Client: The target is an ACP-like domain-containing protein from Pseudomonadota: MKALKTLAPALVLGMALTGVAHAETMDARQADATTTKVRQTAYQCSIGGKVKVTYGLNKQNLPTYAKAHLGGKTRFLPINLAHSDIAGTSFGDENSWNIDTSALTLNNYHKADLMVQDPDSVIAYKNCRVIGTKKIKG

My starting nanobody, numbered sequentially, is: QVQLVESGGGLVRPGGSLRLSCAASGSISSFFYMGWYRQAPGKQRELVARILRNGFISYADSVKGRFTISRDNAKNAVYLQMNSLKPEDTAVYYCNADPSMSSSDEYWGQGTQVTVSS

Computed backbone of the complex, before any changes:
Amino acid sequence: MKALKTLAPALVLGMALTGVAHAETMDARQADATTTKVRQTAYQCSIGGKVKVTYGLNKQNLPTYAKAHLGGKTRFLPINLAHSDIAGTSFGDENSWNIDTSALTLNNYHKADLMVQDPDSVIAYKNCRVIGTKKIKG
Amino acid sequence: QVQLVESGGGLVRPGGSLRLSCAASGSISSFFYMGWYRQAPGKQRELVARILRNGFISYADSVKGRFTISRDNAKNAVYLQMNSLKPEDTAVYYCNADPSMSSSDEYWGQGTQVTVSS
């Protein structure tokens, strides 16, 4: 619909002060398509209790996505390239669930730290220890 | 061990601006996140803004577009620029910091009063 697309640029311009509509996260199709290895880490957290996170990793053993059952639903969260670096890896964005880990790789997923924020930025999981891991693919 | 000291609070008219500062007694570059909470009389302390070490920022819905959090590791400080202030922004504002993802404890400042009134 032409009017909706026109309103979308105007809404983005009204919200362009936020910059939220672009480039923070990898496109979900790209994240899935570039994934060659899949690993799952189970956590016990002093805030939030138990949670399992499935990490996608690419051919270079670097993360592409995190997937977890959060708020009653499976959430697929592509890596947030704007906020991932040597200090830590971020998945998702401010308008969705957000998962933060230590700088995640294939070599450290089994001991990576975890914090999860819900869409209202409430901390849902934090201060976690790994209680199990599973190789799913690759 | 790390002490946080807020400053920049005060009395301001509706529509006005204030800039809060939080100075840390030690290096903040390794802290997992820093942020601002506020507590109005008779209310629970609520998140205002949080900035993670990796630059990820969260805001309460009530302040989005009006408040901006920023972090200056060289000055060991975090800031809250508050624009378009409203009477409902009246509260004691607290700086907080979390040293690591694997800690359940946070550091808190003593707070700075912000009063928005005619």

Consultant: Every structure and outcome we discuss is a computational prediction, with nothing measured.

Client: How would you classify F32R: enhancing, neutral or detrimental?

Consultant: Highly detrimental, by prediction. The binder's Phe32, in CDR1, rests against target Asp100 and Met115. With arginine there, no reliable binding arrangement emerges, so the contacts cannot tell us why. The starting design remains the parent.

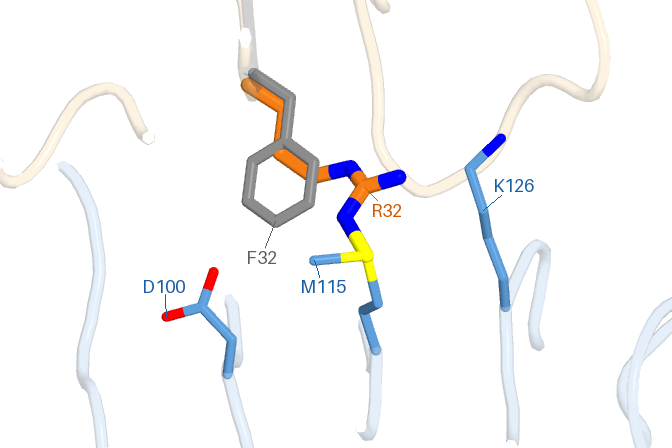
F32R, with the old side chain gray, the new one orange, and target Asp100, Met115 and Lys126 blue. In every panel, a dashed line is a polar contact in that particular model; the description keeps to bonds found in a majority of the models.

Client: Is the S58E mutant a weaker or stronger partner?

Consultant: Much weaker, the predictions suggest. Ser58 in CDR2 hydrogen-bonds to target Gln117 and Ser121, whereas the mutant finds no dependable fit. Glutamate may be too long, or unwelcome near the target's acidic Glu94 and Asp120.

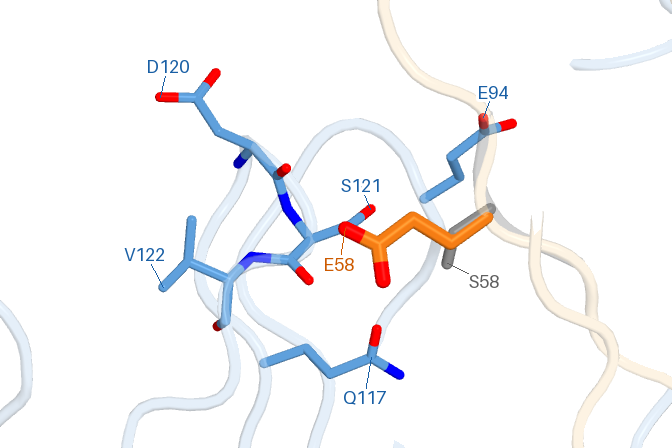
S58E laid onto the parent's pose, with target Glu94, Gln117, Asp120 and Ser121.

Client: Gain, loss or no change from Y33I?

Consultant: A predicted gain. Tyr33 in CDR1 lies against target Met115 and Ile123. Isoleucine keeps only Met115, and the binder's Phe32 loosens from that methionine. Lost contacts hardly explain a gain, though a compact hydrophobic side chain may sit more comfortably here. This becomes the parent.

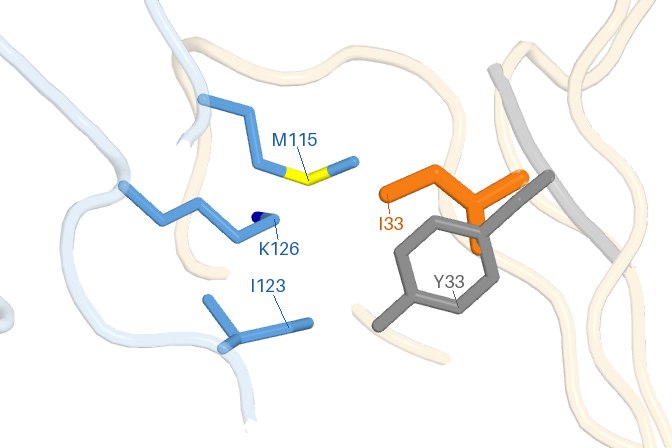
Y33I beside target Met115, Ile123 and Lys126.

Client: Tell me plainly whether G55V helps or harms binding.

Consultant: It is predicted to harm it. Gly55 in CDR2 makes a backbone hydrogen bond to target His83, which valine trades for packing. The binder's Arg53 gains contacts, including a salt bridge to target Asp85, but its Asn54 loses hold of His83. The loop probably depends on a backbone shape that glycine adopts easily.

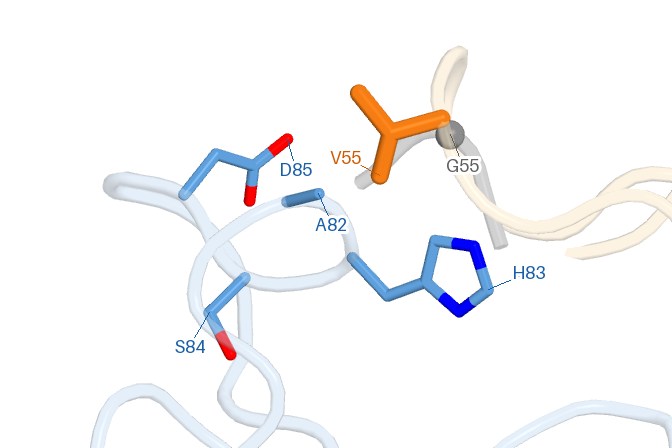
G55V beside target Ala82, His83, Ser84 and Asp85.

Client: Does G55K+Y59D leave affinity intact?

Consultant: No, predicted affinity drops sharply. In CDR2, Lys55 only grazes target His83, and Asp59 lacks tyrosine's backbone hydrogen bond to target Glu94. The binder's framework Lys64 also loses its salt bridge to Glu94. Both losing glycine and bringing an acid near Glu94 could hurt, and their effects can't be separated.

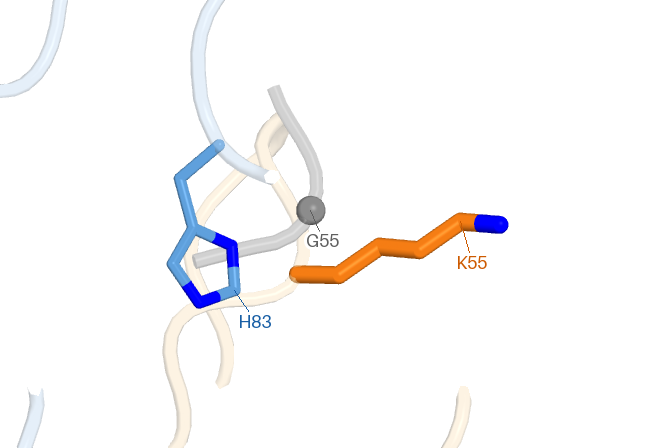
G55K beside target His83.

Client: Is F32K enhancing, neutral or detrimental?

Consultant: Enhancing, in the model. In this parent, Phe32 only brushes target Ala87 and Met115, while lysine hydrogen-bonds to the Ala87 backbone. The binder's Asn54 adds hydrogen bonds to target Gly88 and Ser90, though its Ser100 loses one to target Lys126. Arginine went into a parent where Phe32 was better packed, which might explain the contrast. Lys32 joins Ile33 in the parent.

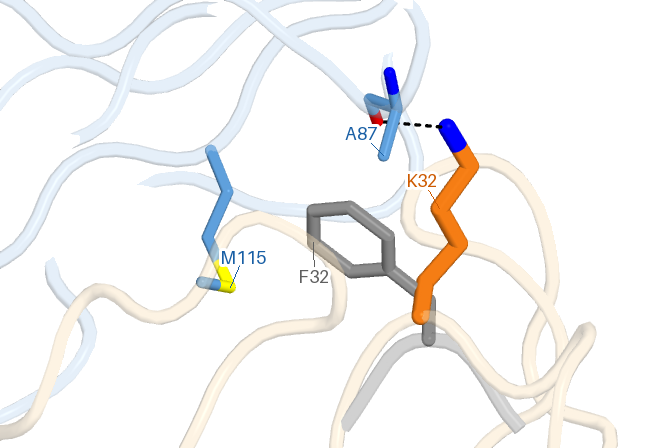
F32K beside target Ala87 and Met115.

Client: Does R50N make a weaker or stronger partner?

Consultant: A far weaker one, as modelled. Arg50 in CDR2 lies along target Gln117 and Ile123, hydrogen-bonding to Gln117 and the Ser121 backbone. Asparagine manages only a faint touch on Ile123, and seems too short to bridge these residues.

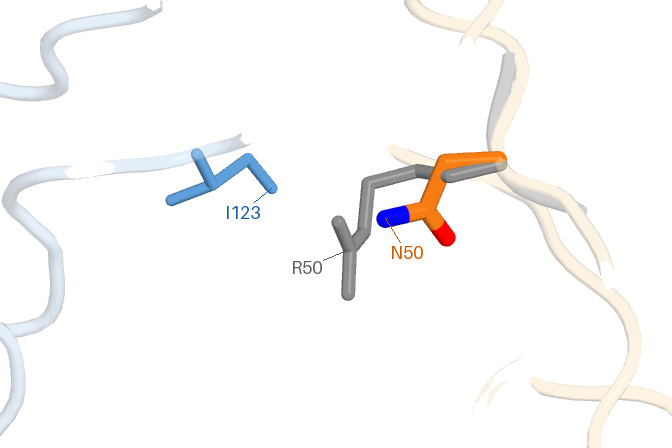
R50N near target Ile123, with the parent laid onto the new pose.

Client: Gain, loss or no change from K32V+Y59R?

Consultant: A computed gain. Val32 gives up the bond to target Ala87 and makes no lasting contact. Arg59 keeps the backbone hydrogen bond to target Glu94, adds one to Ser121, and forms a salt bridge with Glu94. The binder's Lys64 swaps its own salt bridge for bonds to the backbones of target Glu94 and Pro119. Arginine plausibly suits this acidic patch, but neither mutation appears alone to claim the credit. Both go into the parent.

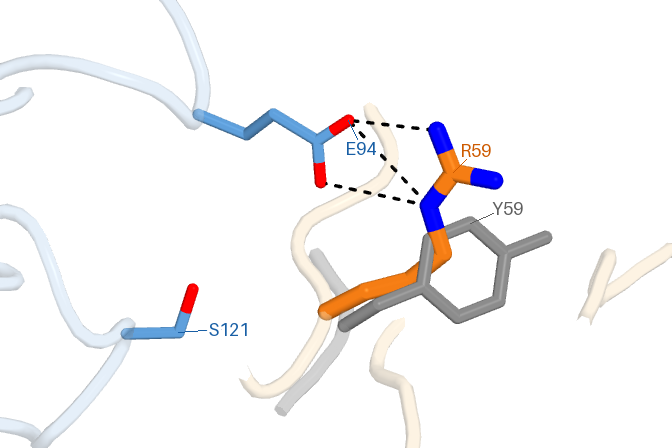
Y59R beside target Glu94 and Ser121.

Client: Does L52A+S102L help or harm?

Consultant: It is expected to harm binding badly. Leu52 in CDR2 packs against target Asp100 and Met115, while alanine scarcely reaches Met115 and Gln117. In CDR3, Ser102's hydrogen bond to target Asp113 gives way to leucine packing on Asp113 and Asn127. The binder shifts, and its Arg50 leaves target Gln117. The lost bulk, the lost hydroxyl or both could be responsible.

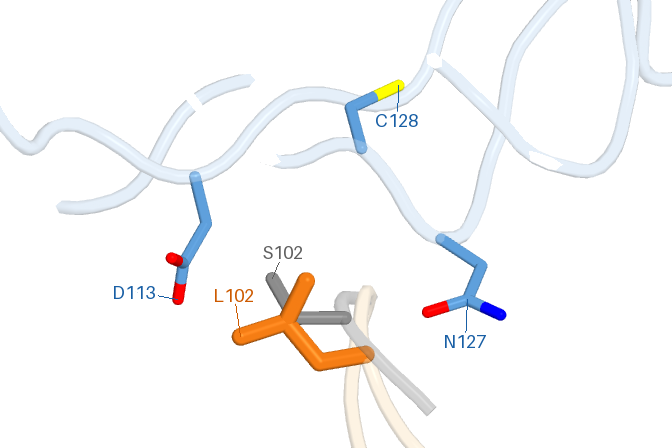
S102L beside target Asp113, Asn127 and Cys128.

Client: Is affinity intact with N54Y+S102Y?

Consultant: No, predicted affinity falls steeply, and no trustworthy complex emerges. In the parent, CDR2's Asn54 nestles against target His83, Ala87 and Gly88, hydrogen-bonding to Ser90 and the backbones of His83 and Gly88. The binder's Ser102 bonds to target Asp113. Large rings may not fit these small polar sites, though I can't apportion the blame.

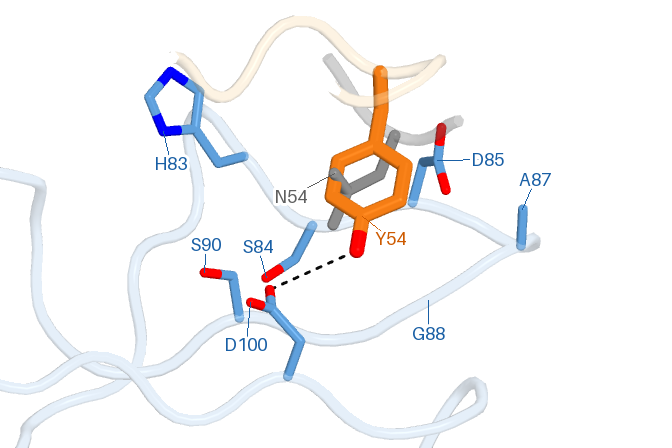
N54Y among target His83, Ala87, Gly88 and Ser90.

Client: How would you classify I57T?

Consultant: Strongly detrimental, by prediction. Ile57 in CDR2 just skims target Glu94, and threonine just skims Asp120 and Ser121. Yet the binder moves, parting its Arg50 from target Gln117 and its framework Leu47 from target Ser121. Position 57's own contacts don't explain this; isoleucine may support the loop's shape.

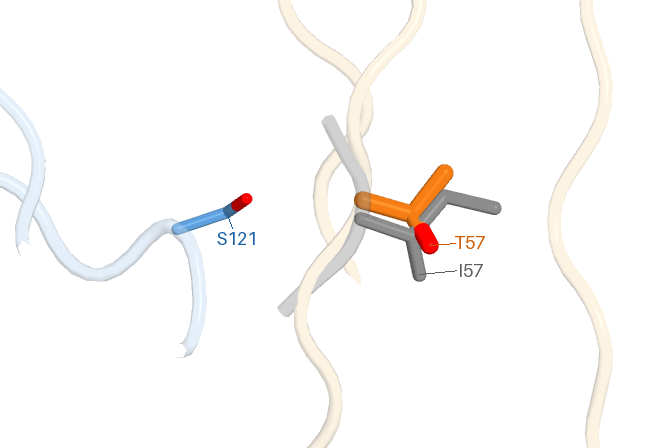
I57T near target Ser121, with the parent laid onto the new pose.

Client: Weaker or stronger with R50S+S100Y?

Consultant: Much weaker, according to the model. Ser50 keeps none of arginine's contacts with target Gln117, Ser121 and Ile123. In CDR3, Tyr100 makes a backbone hydrogen bond to target Lys126, which serine only brushed. The binder shifts, pulling its Leu52 off target Asp100 and Met115. Given R50N, I suspect the lost arginine, although Tyr100 may contribute.

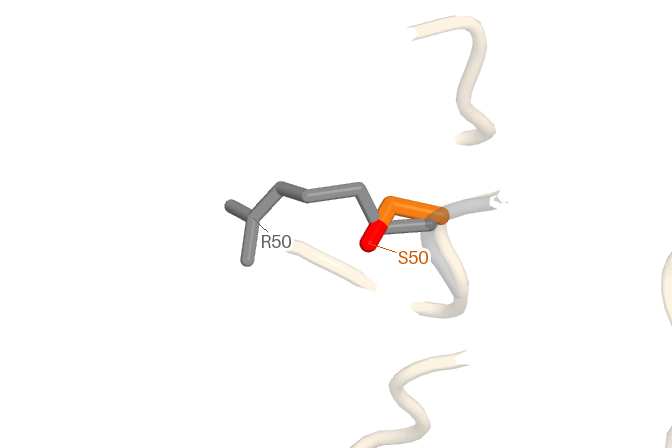
R50S with the parent laid onto the new pose, and no target residue close enough to draw.

Client: Gain, loss or no change from I33M+L52R?

Consultant: A large predicted loss. Met33 keeps target Met115 and adds Ile123. Arg52 replaces leucine's packing on target Asp100 and Met115 with a salt bridge to Asp100 and hydrogen bonds to Asn98 and Gln117. Meanwhile, the binder's Arg50 stops packing on Gln117, and its Asn54 loses a bond to the target's His83 backbone. The new bonds may not repay the cost of burying a charge, but Met33 could share the blame.

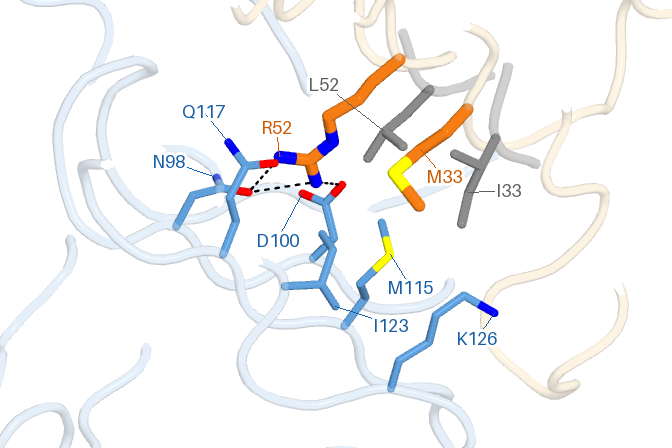
I33M+L52R among target Asn98, Asp100, Met115, Gln117 and Ile123.

Client: Plainly, does F56W help or harm?

Consultant: It harms predicted binding considerably. Phe56 in CDR2 sits against target His83, Ser90, Asp93 and Asn98. Tryptophan leaves Ser90, reaches Gly92 and Glu94, and hydrogen-bonds to His83. However, the binder's Leu47, Arg50 and Leu52 lose packing on target Ser121, Gln117 and Asp100, respectively. The bigger ring seems to gain locally at its neighbours' expense.

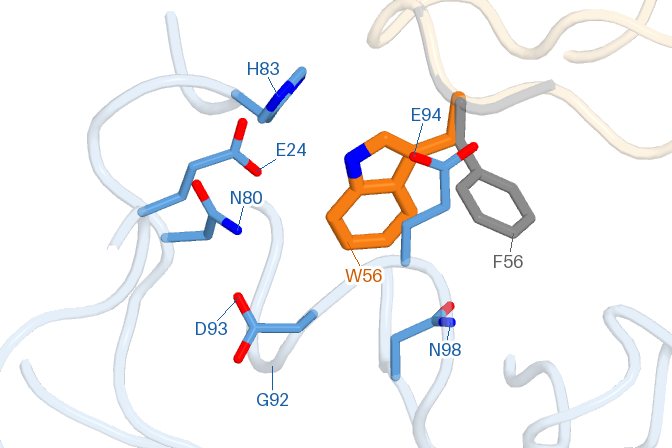
F56W among target His83, Gly92, Asp93, Glu94 and Asn98, with the parent laid onto the new pose.

Client: Does I33K leave affinity intact?

Consultant: No, computed affinity drops a long way. Isoleucine packs on target Met115, whereas lysine finds no stable partner. The binder is displaced, and its Arg50 comes off target Gln117. A positive charge probably sits poorly beside this hydrophobic patch and the target's nearby Lys126.

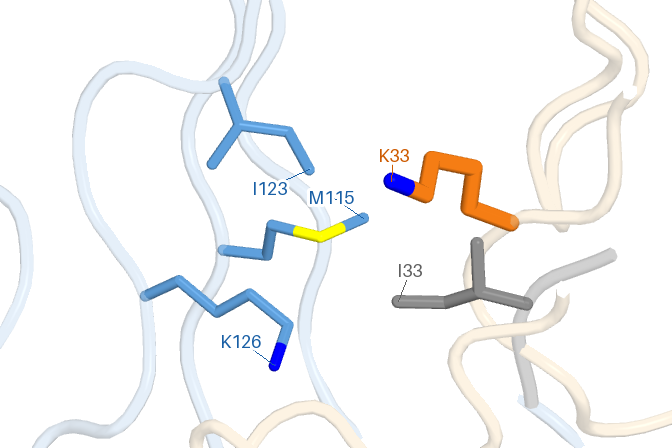
I33K near target Met115, Ile123 and Lys126.

Client: Which design comes out best overall?

Consultant: The one carrying F32V+Y33I+Y59R. It is predicted to bind far better than the start, with a confidently modelled interface.

Its sequence is: QVQLVESGGGLVRPGGSLRLSCAASGSISSFVIMGWYRQAPGKQRELVARILRNGFISRADSVKGRFTISRDNAKNAVYLQMNSLKPEDTAVYYCNADPSMSSSDEYWGQGTQVTVSS

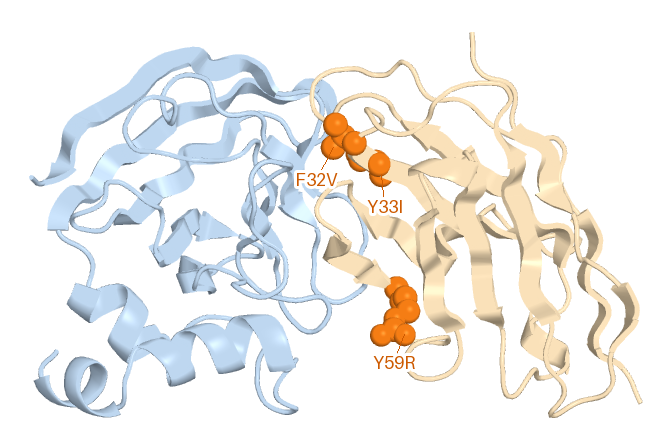
The final complex, with the target pale blue, the binder pale orange, and the side chains changed by F32V+Y33I+Y59R as orange spheres.

Client: So what does this target want from a binder?

Consultant: The predictions favor an interface built around CDR2. They prefer a long arginine at 50 to span target Gln117, Ser121 and Ile123, glycine at 55 beside His83, phenylalanine at 56, isoleucine at 57 and a small serine at 58. Leu52 covers target Asp100 and Met115, Asn54 bonds around His83 and Gly88, and Arg59 pairs with Glu94, although the evidence for those three comes from paired mutations.

In CDR1, they favor a compact hydrophobic residue at 33 against target Met115, while position 32 needs no steady contact. In CDR3, Met101 lies across target Asp100, Thr101 and Asp113 to Met115, Asp98 pairs with target Lys126, and Ser102 bonds to target Asp113. The first two never vary here, so their importance is inferred from contacts alone.

The predictions argue against shortening Arg50, replacing Gly55, enlarging Phe56, putting lysine at 33 or placing acids near target Glu94 and Asp120. Extra contacts are no guarantee either: several mutants gain some while loosening Arg50 from target Gln117, and their predicted binding is much worse.